# Substitutions in a nanobody against a UspA domain protein

The target is a UspA domain protein from Halobacteria.

Target sequence: MYDRILLPTDGSDGTQTAVEQAIEHAKTYDAELHVLHVVDQSVVDLTATPATGGIAADVLREQFDDEGQTLVETVAAQATQAGVPTTTEVVDYGHPHEKITSYATDHGIDLIVLGTHGRSGIDRHLLGSVAEKVIRTAEVPVLVVQLAE

Starting nanobody, numbered sequentially like the target: EVQLVESGGGLVEAGGSLRLSCVASGLVSSLRAMAWFRQVPGQEREFVSHIMLLLGITYYADSVKGRFTISRDNAKNAMYLQMNELKPDDTAVYYCAASRRPSPGYTRVSIYAFWGQGTQVTVSS

Every structure and binding outcome here is a prediction, with no measurement behind it.

1. The sequence containing L54V, I57T, S103T and I111T is predicted to bind the target far more loosely than the starting design. Originally, L54 in the binder's CDR2 loop lies against the target's helical Q63, F64 and E67, while binder I57 meets target G11 and L71. In CDR3, S103 grazes target T70 and I111 has no stable contact. The variant cannot be placed reliably. Smaller CDR2 side chains may cover the target less well, but no single substitution can be blamed. The starting design remains the running best.

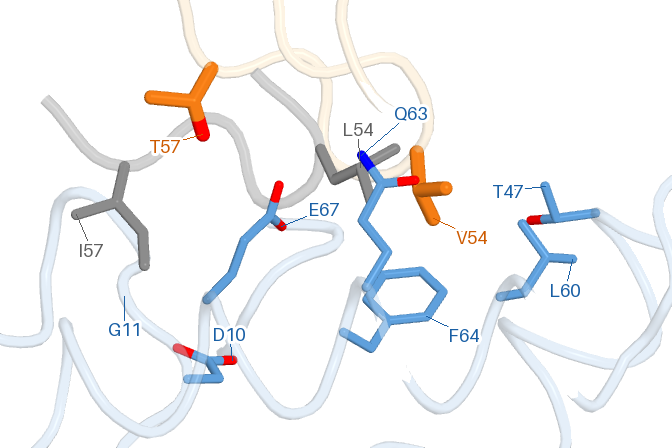
L54V and I57T near target G11, Q63, F64 and E67, with old side chains gray, new ones orange and target residues blue. Throughout, dashed lines are the polar contacts of just the one model drawn; the description keeps to bonds found in a majority of the models.

2. Once I57T, P102V, R108K and V109A are made, the predicted interaction with the target is strengthened. Binder T57 gives up target L71 but adds a hydrogen bond to the backbone of target G11, a loop residue that may suit a hydroxyl partner. In CDR3, V102 keeps target E67 and T70, losing proline's contact with target D66 and its backbone hydrogen bond to T70. Binder positions 108 and 109 make no lasting contact before or after. The new hydrogen bond is a plausible cause, though not isolated. All four substitutions are carried forward.

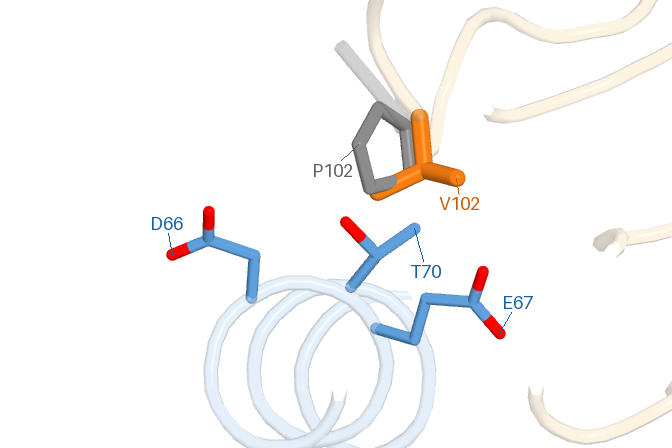
P102V beside target D66, E67 and T70.

3. For the binder in complex with the target, L54S is predicted to be a strongly affinity-reducing change. Leucine covers target Q63, F64 and E67, and its backbone hydrogen-bonds to E67. With serine, no dependable binding arrangement emerges. A small polar side chain probably cannot replace leucine's hydrophobic surface against the phenylalanine, so L54 stays.

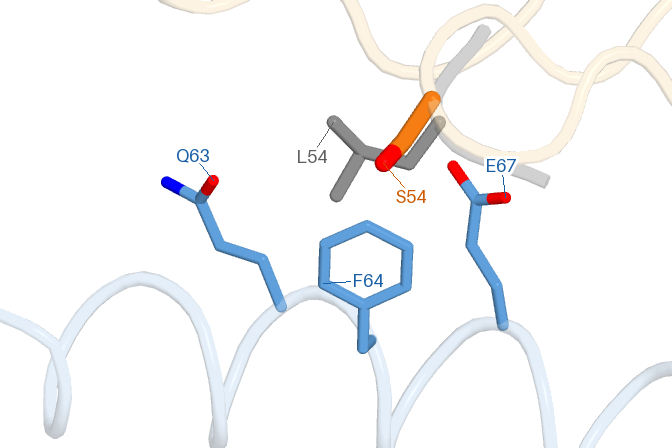
L54S overlaid on the earlier design's pose, with target Q63, F64 and E67.

4. Predicted binding affinity following Y106G turns out lower. This CDR3 tyrosine only brushes target T74, and glycine holds no contact. Elsewhere, binder L55 loses a backbone hydrogen bond to target R119. The tyrosine may support the shape of the binding loops, which flexible glycine would do poorly. Y106 is retained.

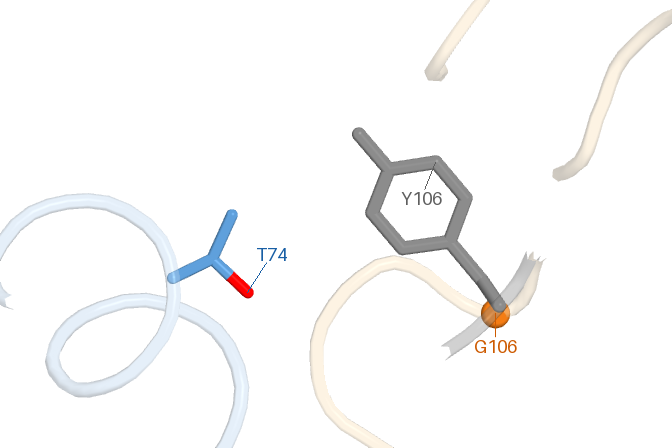
Y106G near target T74.

5. The complex between the target and the L54I variant is modelled as less tight than that of the running best. Isoleucine keeps target Q63, F64 and E67 and the backbone hydrogen bond, and binder P104 even gains target E73. The contacts do not explain the loss, although branching closer to the backbone may fit less comfortably. Leucine stays.

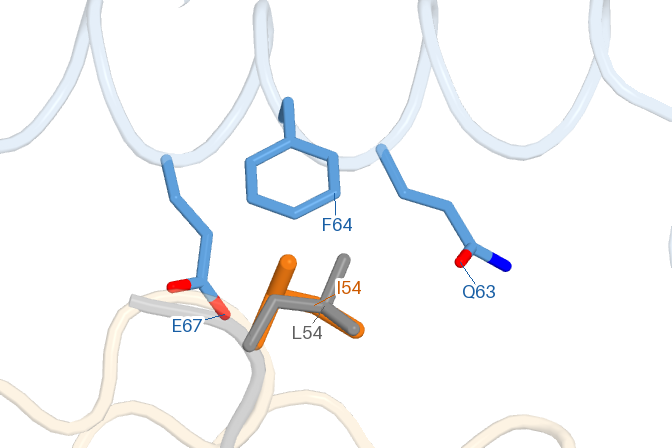
L54I beside target Q63, F64 and E67.

6. The sequence containing V102S is predicted to bind with about the same tightness as the running best. Valine touches target E67 and T70, whereas serine keeps only T70. Meanwhile, binder M52 gains target L71 and binder P104 gains target E73, perhaps offsetting the loss. Position 102 appears to tolerate a small polar residue, but valine is kept.

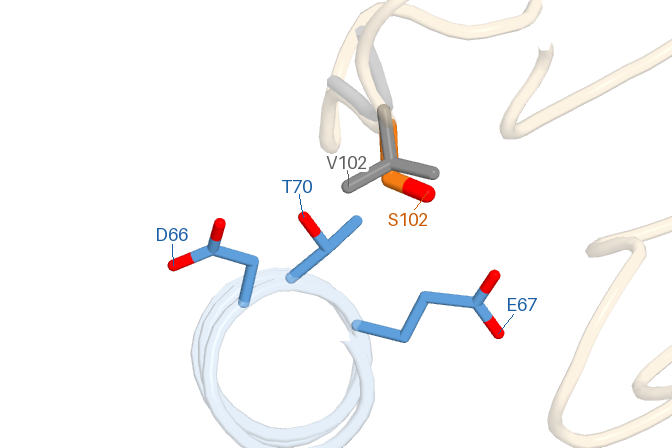
V102S with target D66, E67 and T70.

7. Once V28T, L54I, S103A and Y106P are made, the modelled interaction is severely undermined. Beforehand, V28 in CDR1 has no stable contact, binder S103 and Y106 skim target T70 and T74, and binder L54 rests on the helix around target F64. The variant's placement is too uncertain to give new contacts. L54I is already unfavorable alone, and proline at 106 may also distort CDR3. None is adopted.

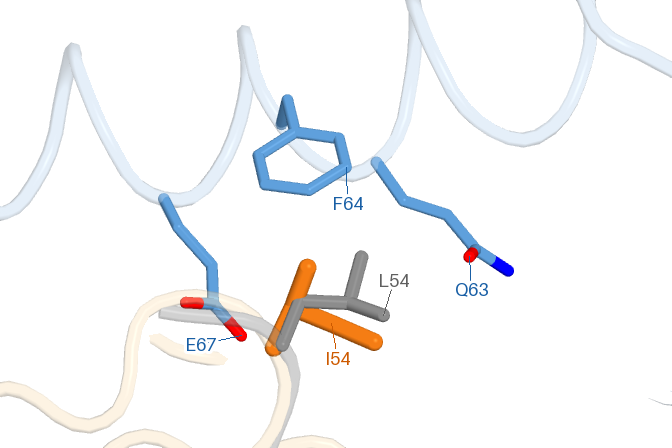
L54I and the neighboring target Q63, F64 and E67.

8. For the binder in this complex, T57S is computed to be an affinity-reducing change. Serine preserves both the contact with target G11 and the hydrogen bond to its backbone, and binder V102 gains target D66. No lost contact accounts for the result. Threonine's extra methyl group may help orient the hydroxyl or fill space, and T57 remains.

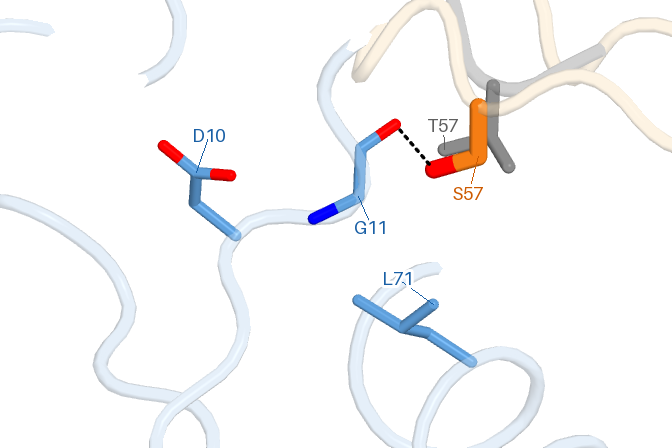
T57S near target D10, G11 and L71.

9. Expected binding affinity following P104F turns out far lower. The CDR3 proline sits against target T70, while the phenylalanine variant has no trustworthy placement. Proline restricts the backbone and takes little room, so a large aromatic replacement could both loosen the loop and crowd the target helix. Proline is kept.

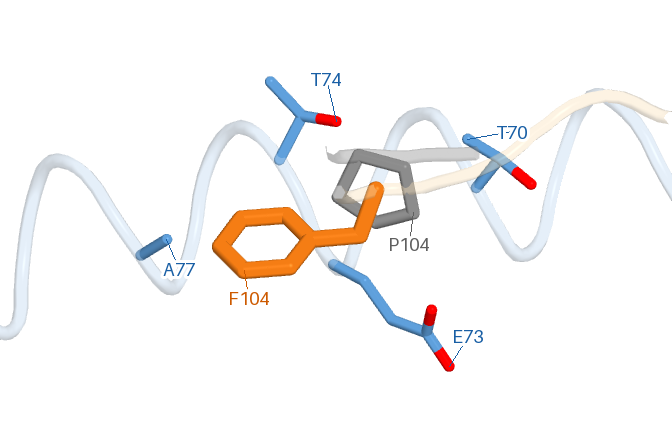
P104F with target T70, E73, T74 and A77.

10. The complex between the target and the G56A variant is predicted to be tighter than that of the running best. Neither residue at this CDR2 position makes a persistent contact, yet binder V102 gains target D66 and binder P104 gains target E73. The benefit seems indirect: alanine allows fewer backbone conformations and may steady the loop between binder L55 and T57. G56A joins the running best.

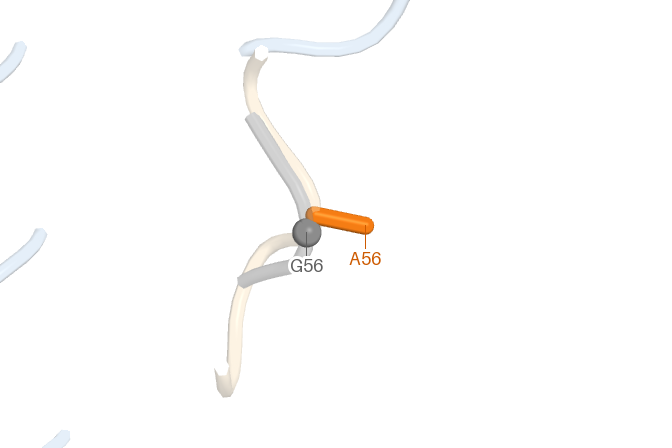
G56A, with no target residue close enough to draw.

11. The sequence containing L55F is expected to bind far more loosely. In CDR2, L55 nestles among target H37, on a strand, and F64, E67 and R119, with backbone hydrogen bonds to the last two. The variant cannot be positioned with confidence. Since phenylalanine is also hydrophobic, its larger, rigid ring is the likelier problem. L55 stays.

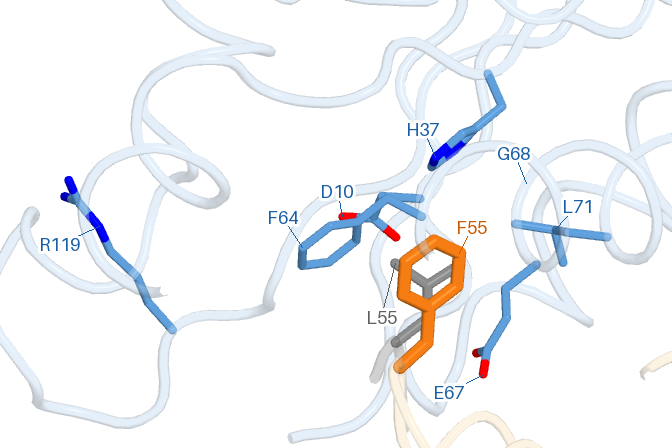
L55F among target H37, F64, E67 and R119.

12. Once L54S, L55S, T57S and Y106W are made, the predicted interaction is greatly weakened. Previously, both binder leucines cover target F64 and E67, binder T57 bonds to target G11, and binder Y106 grazes target T74. No reliable contacts can be assigned afterward. L54S and T57S each hurt alone, and shrinking the second leucine plausibly removes more hydrophobic surface. Tryptophan's effect cannot be separated, and the set is dropped.

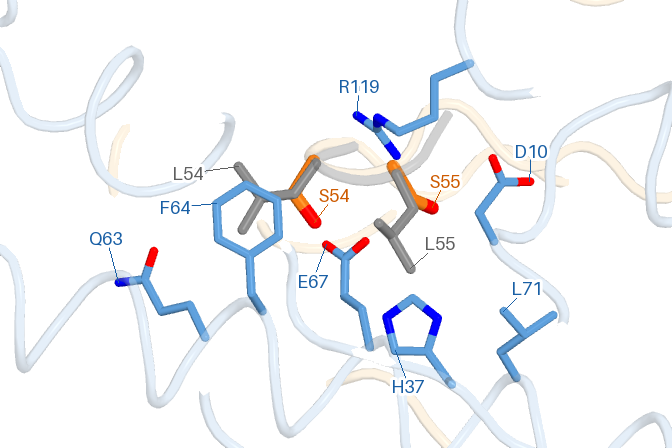
L54S and L55S overlaid on the earlier design's pose, near target H37, Q63, F64 and E67.

13. For the binder against this target, M52H is predicted to be a sharply affinity-reducing change. The CDR2 methionine lies along target E67, T70 and L71, but the histidine variant finds no convincing fit. A flexible, nonpolar chain probably follows this helical surface better than a polar ring. M52 is retained.

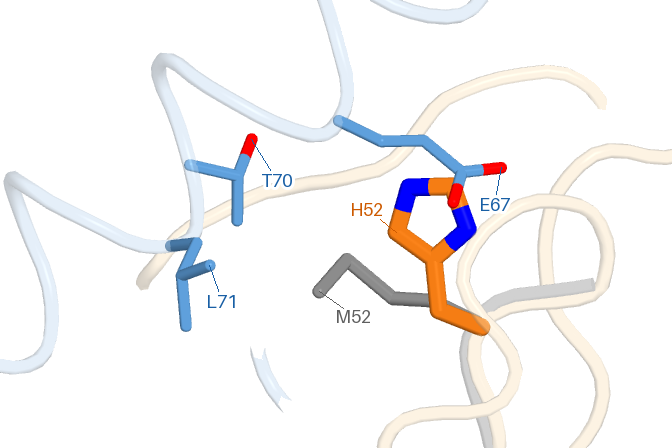
M52H overlaid on the earlier design's pose, with target E67, T70 and L71.

14. Computed binding affinity following T57N turns out much lower. Threonine touches target G11 and hydrogen-bonds to its backbone, while asparagine leaves the binding arrangement uncertain. Asparagine and serine can both form hydrogen bonds, so their results suggest that threonine's compact, branched shape matters too. T57 stays.

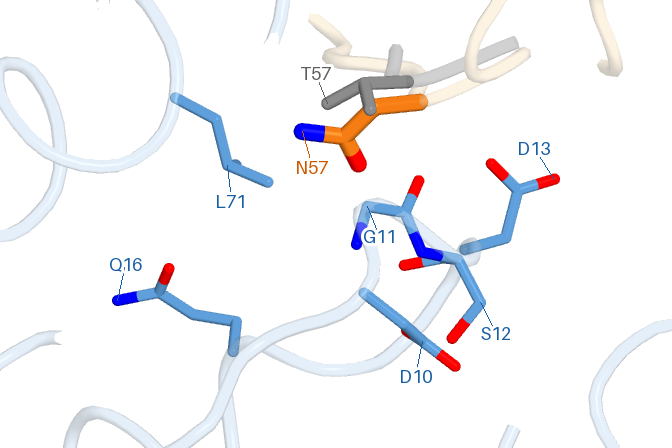
T57N beside target D10, G11, S12 and D13.

15. The complex between the target and the I111L variant is modelled as tighter than that of the running best. Neither side chain at this CDR3 position holds a target contact, so the interface offers no direct explanation. Leucine might settle better within the nanobody itself. I111L is carried forward.

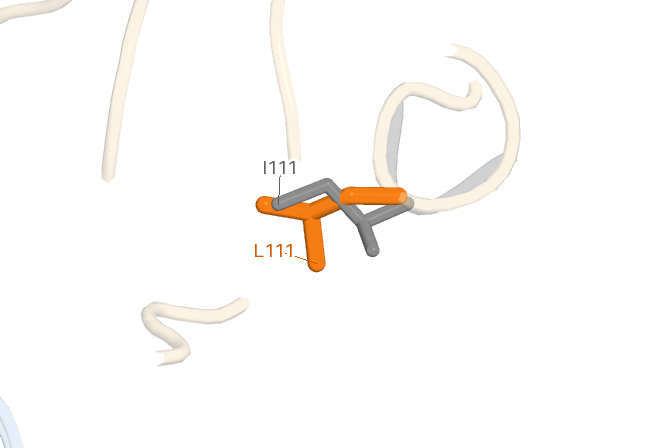
I111L, with no target residue within drawing range.

16. The sequence containing P104K is predicted to bind the target much more loosely. Proline rests against target T70 and E73, whereas lysine only skims those residues and T74. Binder Y106 gains a firmer contact with target T74, which does not compensate. A positive charge near a glutamate apparently cannot replace proline's close fit and rigidity, so P104 remains.

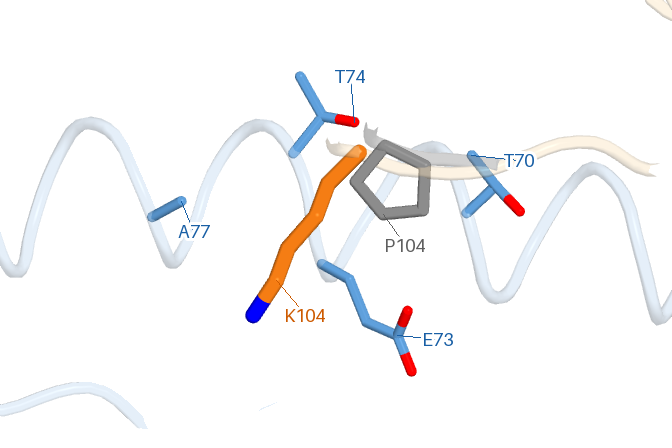
P104K near target T70, E73, T74 and A77.

17. Once Y106G is made in the present running best, the computed interaction is severely undermined. Tyrosine again only brushes target T74, but this time the glycine variant cannot be reliably placed. Losses in two backgrounds support a structural role for Y106, which is kept.

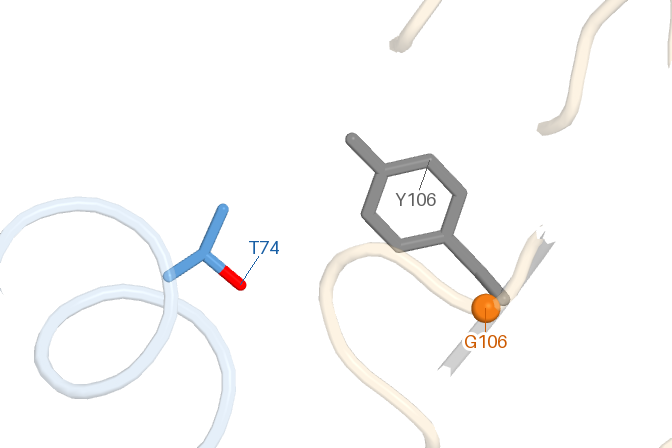
Y106G overlaid on the earlier design's pose, with target T74.

18. For the binder in complex with the target, L54H, L55N, V102N and P104E together are predicted to reduce affinity greatly. Between them, the binder's two leucines cover target H37, L60, Q63, F64 and E67, while binder V102 and P104 span target D66, E67, T70 and E73. The variant yields no credible arrangement. Nonpolar side chains all become polar, and the new glutamate may be repelled by the acidic helix, but the individual effects are unresolved. The running best stands.

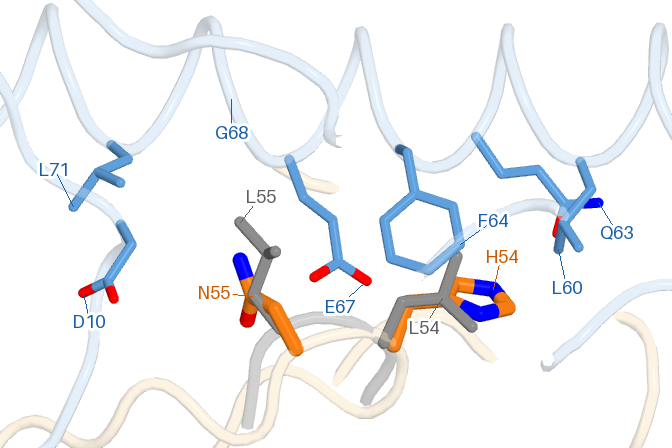
L54H and L55N overlaid on the earlier design's pose, near target L60, Q63, F64 and E67.

The best design overall is variant 15, which carries G56A, I57T, P102V, R108K, V109A and I111L. It is predicted to bind far better than the starting design, with moderate confidence in its modelled interface.

Final sequence: EVQLVESGGGLVEAGGSLRLSCVASGLVSSLRAMAWFRQVPGQEREFVSHIMLLLATTYYADSVKGRFTISRDNAKNAMYLQMNELKPDDTAVYYCAASRRVSPGYTKASLYAFWGQGTQVTVSS

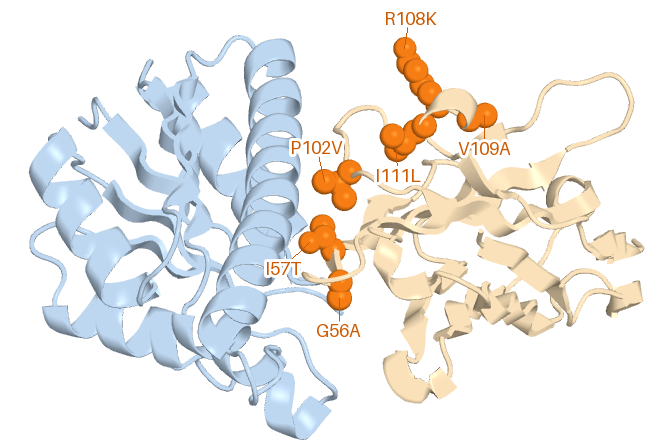
The whole final complex, with the target pale blue, the binder pale orange and side chains that differ from the start as orange spheres.

The predictions favor a binder that lays moderately sized nonpolar side chains along the target's helical surface from L60 to T74. In CDR2, they favor leucines at 54 and 55 around target F64, and methionine at 52 against target E67 and T70. The backbone of binder residues 53 to 55 hydrogen-bonds to target E67, and threonine at 57 suits the target's G11 loop better than serine or asparagine. Binder R32 and Y59 also touch target Q63 and T74, respectively, though their alternatives are untested.

In CDR3, the predictions favor proline at 104 against target T70 and E73, and accept valine or serine at 102. They also favor binder A56, Y106 and L111 despite little or no direct contact. They argue against polar or differently branched residues at 54, the rings tried at 52, 55 and 104, lysine at 104 and glycine at 106.